# Mutating a minibinder against a 4Fe-4S dicluster protein

The binder covers a surface of helices and loops on a 4Fe-4S dicluster domain-containing protein from a Synergistaceae bacterium. Nonpolar side chains lie beside exposed backbone there, bordered by arginine and lysine. All structures and binding outcomes described here come from computation, not experiment.

Target sequence: MGLFKGSTEKNVEVDSEKCRGCGACLEVCPRGALEQGEEMNSRGFTPVRAAHPEKCVRCGLCAVLCPEKAIRMRK

Starting minibinder, 85 residues: PDEWVQKFDDGSTITIRFDPEKGRNILSLGDKYVDYSLDNSDDDNNLIIINKKGEELIRPFDEDKIKSAKDFAEVLKDAIIEAAQ

Folding the sequences together gives this model.
């Protein structure tokens, strides 16, 4: 399951199986909530991860511009 | 960057200013300002807008129509115009 305990709310999540690691979200995020991941998914891509989800301000830029629609914003 | 800017052909400009200390996004079009956030839980795509009275307004939009930054800027423009009425 997840590696983090005690994290019950996230402003941003990335679906690692949908992400192709293009990096567009990293360029647009104003807060540094996302980072290039190092682990391959089942399709051979290295997806972006929500490394610092608490920094997200839910502006939505990464989510709407993701070509794979892999990024979700939570209220 | 502390802000995100998109210019339209008619010379108008949508600006998002990111306020990390207060955790909010300030959307502006000309003299109009609102706070906003996005919620795309469970395939619902909504802009959550806070007007000057502090009222929460929910504006759905169709993610299939967003293929560029300019497409999203058009959604934001419509939302702030409606919120100002």
């Amino acid at each position: 399951m997840g590696l983090f305990k005690g994290s019950t709310e996230k402003n941003v999540e990335v679906d690692s199986e949908k992400c192709r690691g293009c990096g567009a979200c990293l360029e647009v995020c104003p807060r540094g909530a996302l980072e290039q991941g190092e682990e391959m998914n089942s399709r051979g891509f290295t997806p972006v991860r929500a490394a610092h989800p608490e920094k997200c301000v839910r502006c939505g830029l990464c989510a709407v511009l993701c070509p794979e629609k892999a990024i979700r914003m939570r209220k | 960057p502390d802000e995100w800017v998109q210019k339209f052909d008619d010379g108008s400009t949508i600006t998002i200013r990111f306020d990390p200390e207060k955790g909010r996004n300030i959307l502006s079009l000309g003299d109009k300002y609102v706070d906003y956030s996005l919620d795309n839980s469970d395939d619902d795509n909504n802009l959550i807008i806070i007007n000057k009275k502090g009222e929460e307004l929910i504006r759905p939009f169709d993610e299939d129509k967003i293929k560029s930054a300019k497409d999203f800027a058009e959604v934001l423009k419509d939302a702030i115009i409606e919120a100002a009425q």

Binder strand 4 runs past target R58 to G60 and I71 to K75, while binder W4, F18, F61 and F72 together cover target P30, C59, L61 and V64. Each variant is made from the template, the best design so far, and every mutation is in the binder.

## 1. N40H, I66L, A69S, F72N

Binder N40 hydrogen-bonds to the backbone of target I71 and M73. Loop residue I66 touches target V64, and in the binder's helix, A69 grazes target L65 while F72 covers L61 and V64.

Predicted affinity is far lower, and no reliable bound arrangement emerges. Losing the N40 amide or the F72 ring could be responsible, but the effects cannot be separated.

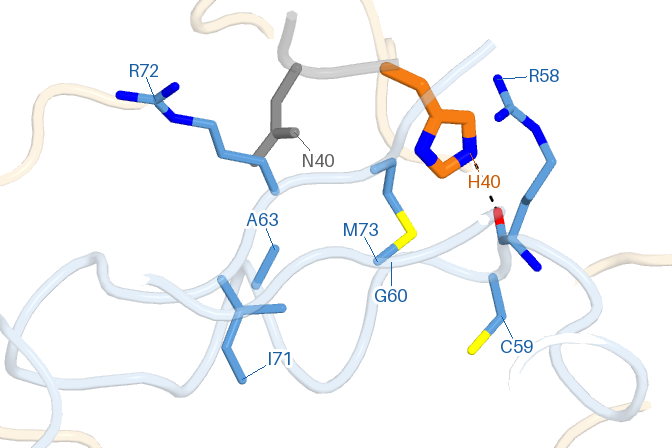
N40H near target I71, R72 and M73, with the old side chain gray, the new one orange and target residues blue. Throughout, dashed lines are the polar contacts of just the one model drawn; a bond that most other predictions lack is treated as absent in the text.

## 2. P20R, L38S, E56R, F61M

Binder P20 rests against target R31, and L38 against target G60 and M73. On binder strand 6, E56 forms a salt bridge with target K75 and F61 touches target V64.

The set is predicted to weaken binding greatly, leaving the binder's placement uncertain. Arginines near positive target residues and reduced nonpolar surface are both plausible causes.

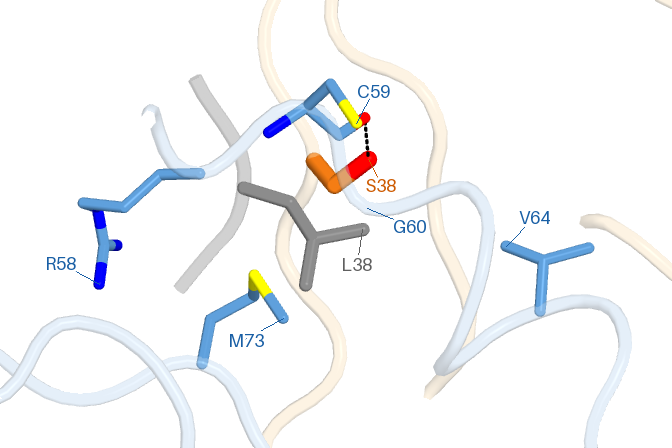
L38S beside target R58, G60, V64 and M73.

## 3. P20N

P20, in a binder loop, lies against target R31. With asparagine here, predicted affinity is about the same, so the starting design remains the template.

N20 keeps the contact and adds a hydrogen bond to R31, while binder N40 loses its backbone pairing with target M73. The gain and loss may cancel.

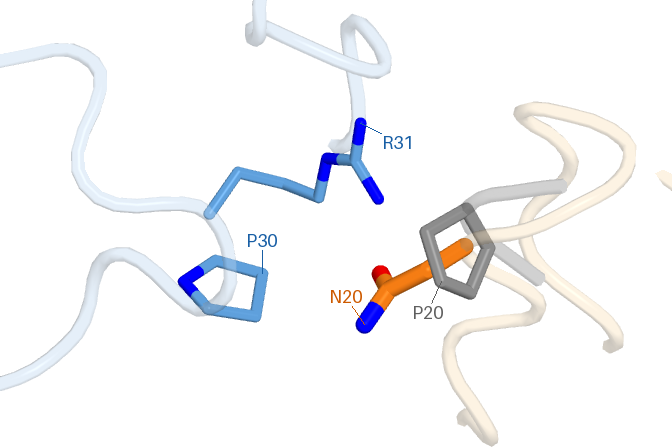
P20N beside target P30 and R31.

## 4. N25M, L38M, D42G, I66L

N25, on binder strand 3, hydrogen-bonds to the backbone of target V57. Binder L38 touches target G60 and M73, I66 touches target V64, and D42 has no lasting partner.

These mutations are expected to reduce affinity. M25 reaches target P30, M38 reaches V64, and L66 stays on V64. However, the V57 hydrogen bond disappears, and binder F18 shifts from target P30, C59 and L61 to R31 and V57. Those losses may outweigh the added packing.

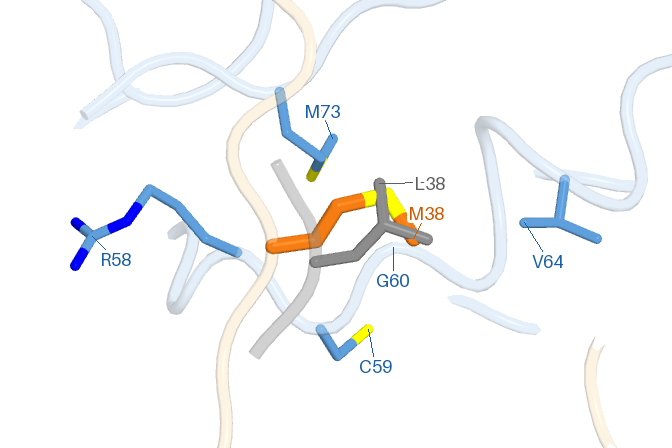
L38M among target G60, V64 and M73.

## 5. L38F, I66V

L38, on binder strand 4, pairs its backbone with target R58 and lies against G60 and M73. Binder I66 contacts target V64.

The pair is predicted to strengthen binding, and this variant becomes the template. F38 keeps the leucine's contacts and adds target A63 and V64, while V66 still touches V64. Binder D39 also gains contacts with target R74 and K75. The ring probably fills this nonpolar patch more fully, although V66 may contribute.

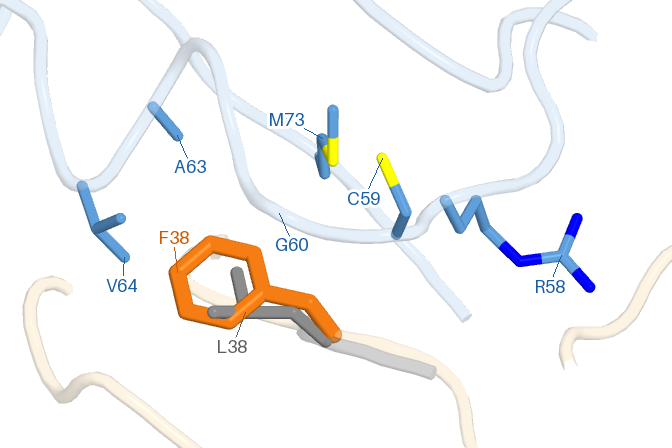
L38F among target G60, A63, V64 and M73.

## 6. D39E, S41Y

On binder strand 4, D39 touches target R74 and K75 and hydrogen-bonds to the K75 backbone. Binder S41 pairs its backbone with target M73 and touches R74.

Predicted affinity is essentially unchanged, and neither mutation is kept. E39 only brushes the target, and Y41 retains R74 but loses the backbone pairing. That these losses cost so little suggests the contacts are dispensable, or that the tyrosine compensates.

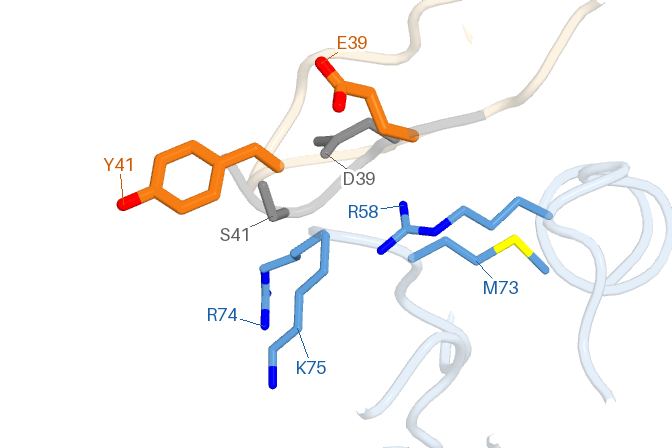
D39E and S41Y near target M73, R74 and K75.

## 7. F38N

Binder F38 covers target G60, A63, V64 and M73. Replacing it with asparagine is predicted to weaken binding.

N38 preserves the backbone bond to target R58 but no longer reaches A63 or V64. Binder D39 and D43 also lose contacts. This single mutation supports the inference that the site prefers a large nonpolar ring to a small polar group.

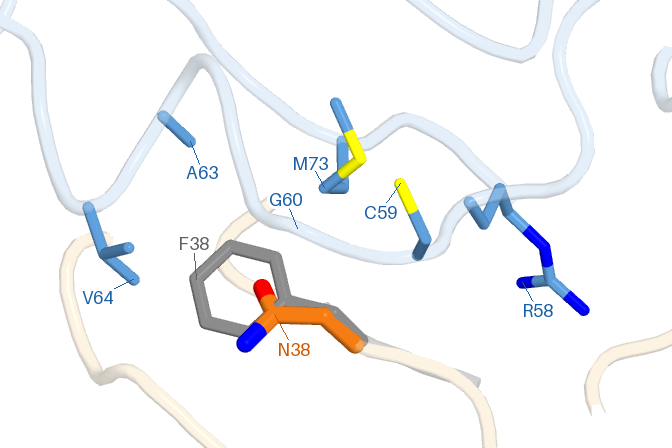
F38N near target R58, A63, V64 and M73.

## 8. N40F, D43E

Binder N40 hydrogen-bonds along target I71 to M73, and loop residue D43 forms a salt bridge with target R72.

Predicted affinity is lower. F40 lies against R72 and M73 without the hydrogen bonds, and E43 has no steady contact despite keeping its charge. Either loss of polar interactions could explain the decline.

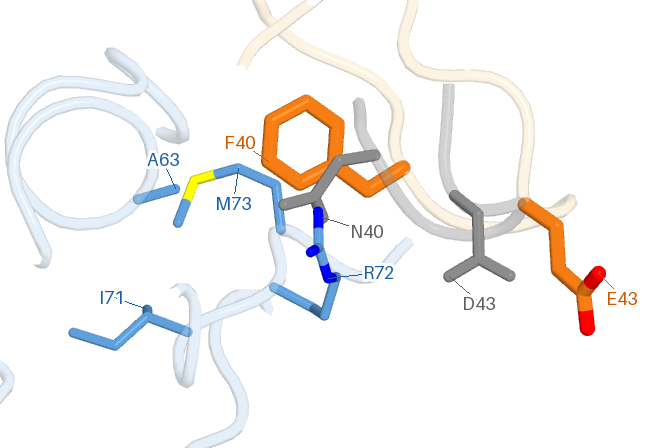
N40F and D43E near target I71, R72 and M73.

## 9. N40F, E63T

The amide of binder N40 bonds to the backbone of target I71 and M73, while loop residue E63 only skims target K69.

This combination is expected to reduce affinity. F40 keeps the backbone pairing with M73 and reaches target A63 and V64, and the T63 backbone bonds to K69. Meanwhile, binder F38 loses A63, V64 and M73. The new ring may crowd F38, and the missing amide is a likely cost in both N40F variants.

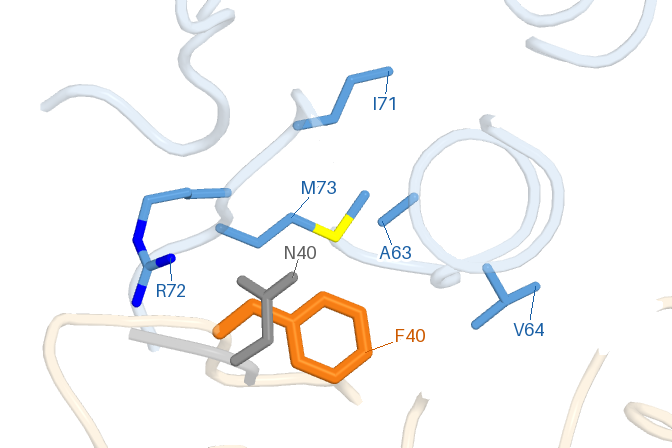
N40F among target A63, V64, R72 and M73.

## 10. D39Y

Binder D39 contacts target R74 and K75, with a hydrogen bond to the K75 backbone. Tyrosine here is expected to enhance affinity, and it joins the template.

Y39 lies against K75 alone, without that bond, and binder S41 loses its contacts with target M73 and R74. An aromatic ring can pack well along a lysine's hydrocarbon chain, but the contacts do not clearly explain the gain.

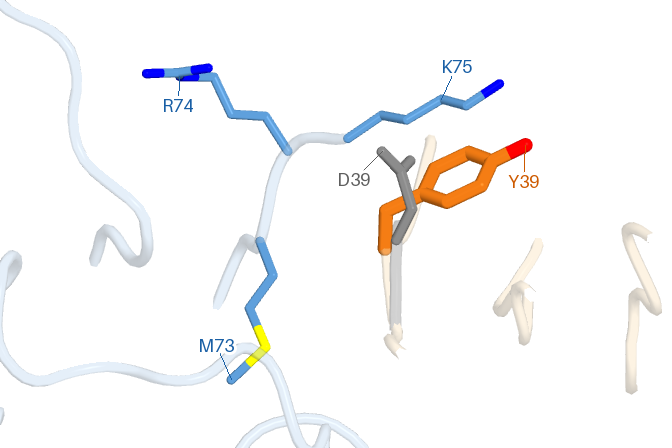
D39Y beside target M73, R74 and K75.

## 11. F38H, N40H

Binder F38 sits on the nonpolar patch around target A63 and V64, and N40 bonds to the backbone of target I71 and M73.

With both histidines, predicted affinity is much lower. H38 loses A63 and V64, while H40 still bonds to M73 but not to I71. Histidine may be too polar for the first site and differently shaped from what the second accepts, though each mutation's share is unknown.

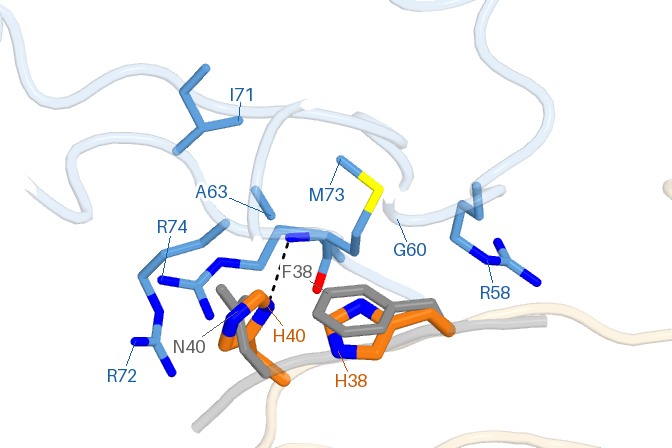
F38H and N40H near target G60, A63, I71 and M73.

## 12. D19W, N25F, Y36H, S68Q

Binder N25 hydrogen-bonds to the backbone of target V57 and R58, and Y36 to that of target C59. Binder D19 and S68 lightly touch target V57 and L65, respectively.

The mutations are predicted to weaken binding sharply, and the complex cannot be modelled with confidence. Phenylalanine cannot replace the N25 hydrogen bonds, and histidine may fall short of C59, but neither explanation is isolated.

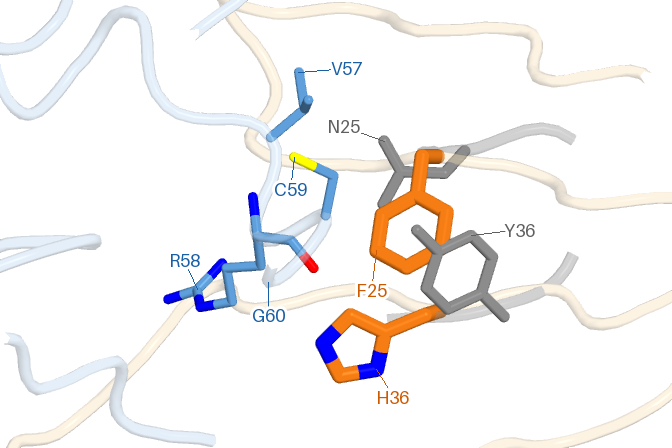
N25F and Y36H near target V57 to G60, with the variant laid onto the earlier design's pose.

## 13. Y36A, A69I

Y36, on binder strand 4, rests against target C59 and bonds to its backbone. A69, in the binder's helix, is just within reach of target L65.

A large drop in affinity is predicted, with no dependable bound structure. Removing the tyrosine's ring and hydroxyl is a plausible cause, although the bulkier I69 could also interfere.

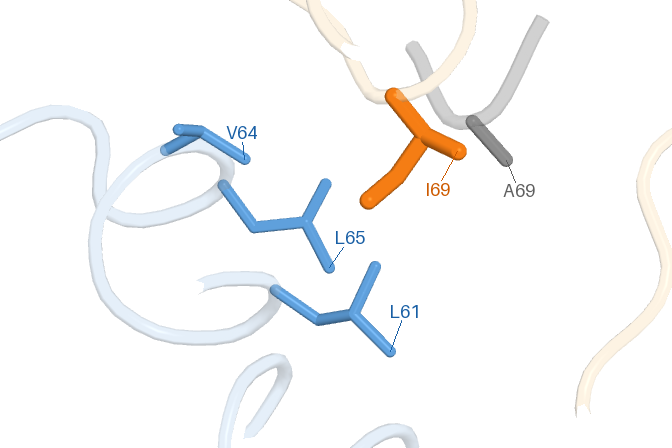
A69I near target L61, V64 and L65.

## 14. Y36L

Here binder Y36, which both touches and hydrogen-bonds to target C59, changes alone. Leucine is expected to reduce affinity greatly.

L36 makes only glancing contact with target R58 and C59. Binder F18 also loses target C59 and L61, and P20 leaves target R31. Tyrosine's reach and hydroxyl probably help seat this side of the binder, consistent with the histidine and alanine variants.

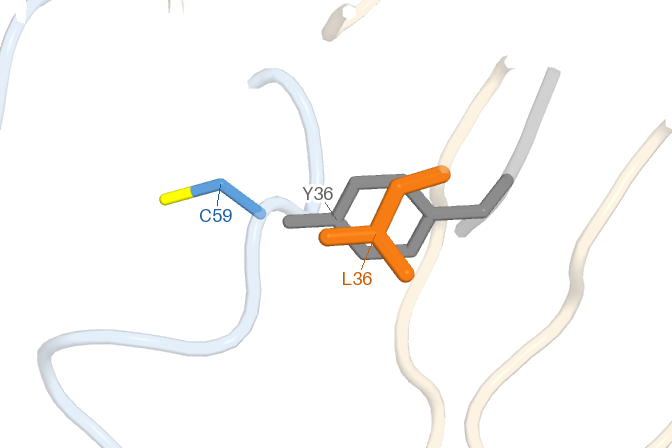
Y36L beside target C59.

## 15. L57I

L57, on binder strand 6, has no persistent target contact. Predicted affinity stays about level with isoleucine, and the template is unchanged.

I57 likewise finds no partner, so this conservative swap probably leaves the interface undisturbed.

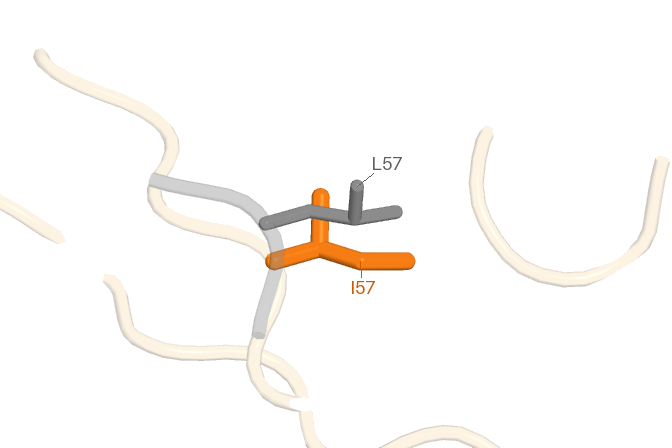
L57I, with no target residue close enough to be drawn.

## 16. P1R, L57I, E63S, S68Y

Binder P1 and L57 have no stable target contacts. In the binder's loops, E63 and S68 graze target K69 and L65, respectively.

Predicted affinity is higher, and all four mutations are carried forward. R1 hydrogen-bonds to the backbone of target V28 and lies against V28 and P30. S63 settles against K69, Y68 still only grazes L65, and I57 stays out of contact. The extended interface at R1 is a plausible source of the gain, but no variant isolates it.

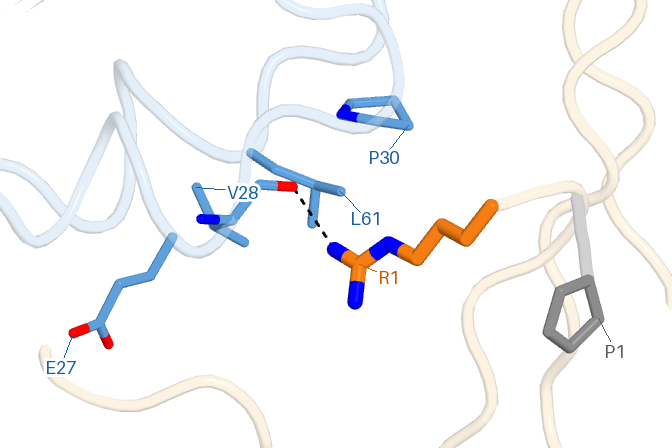
P1R near target E27, V28, P30 and L61, with the old binder laid onto the new pose.

## The final design

Variant 16 is the best overall, with far higher predicted affinity than the starting design. It carries P1R, L38F, D39Y, L57I, E63S, I66V and S68Y.

Final sequence: RDEWVQKFDDGSTITIRFDPEKGRNILSLGDKYVDYSFYNSDDDNNLIIINKKGEEIIRPFDSDKVKYAKDFAEVLKDAIIEAAQ

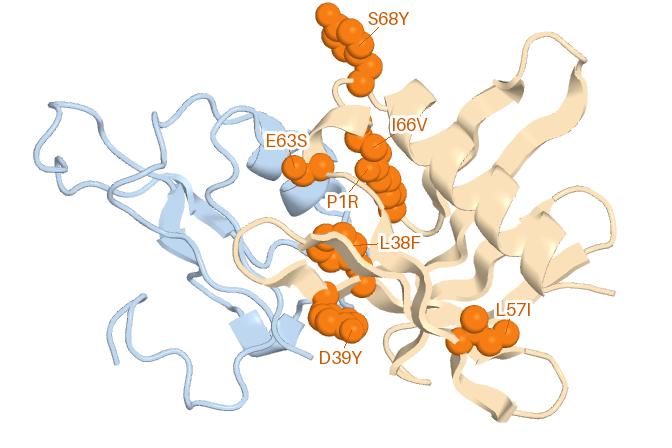
The final complex, with the target pale blue, the binder pale orange and side chains that differ from the start as orange spheres.

## What this target wants from a binder

The predictions favor a binder whose strand 4 combines aromatic packing with hydrogen bonds to the target's backbone. Single mutations support tyrosine at 36 for target C59, phenylalanine at 38 for target G60, A63, V64 and M73, and tyrosine at 39 beside target K75. Small amides also appear favored at binder 25 and 40, where they bond to the backbone at target V57 and at I71 and M73, though that evidence comes from combined mutations.

Around this strand, the favored designs keep nonpolar binder residues W4, F18, F61, V66 and F72 over target P30, L61 and V64. Arginine at binder position 1 may usefully extend the interface to target V28. Binder positions 20 and 57 tolerate the single substitutions tried.

The predictions disfavor shortening Y36, placing polar residues at 38, and combinations that replace N25 or N40 with bulkier groups. Matching the target's positive charge is not always preferred, since tyrosine outperforms aspartate at 39. New contacts also offer no assured gain, especially when they come with F18 or F38 leaving its nonpolar patch.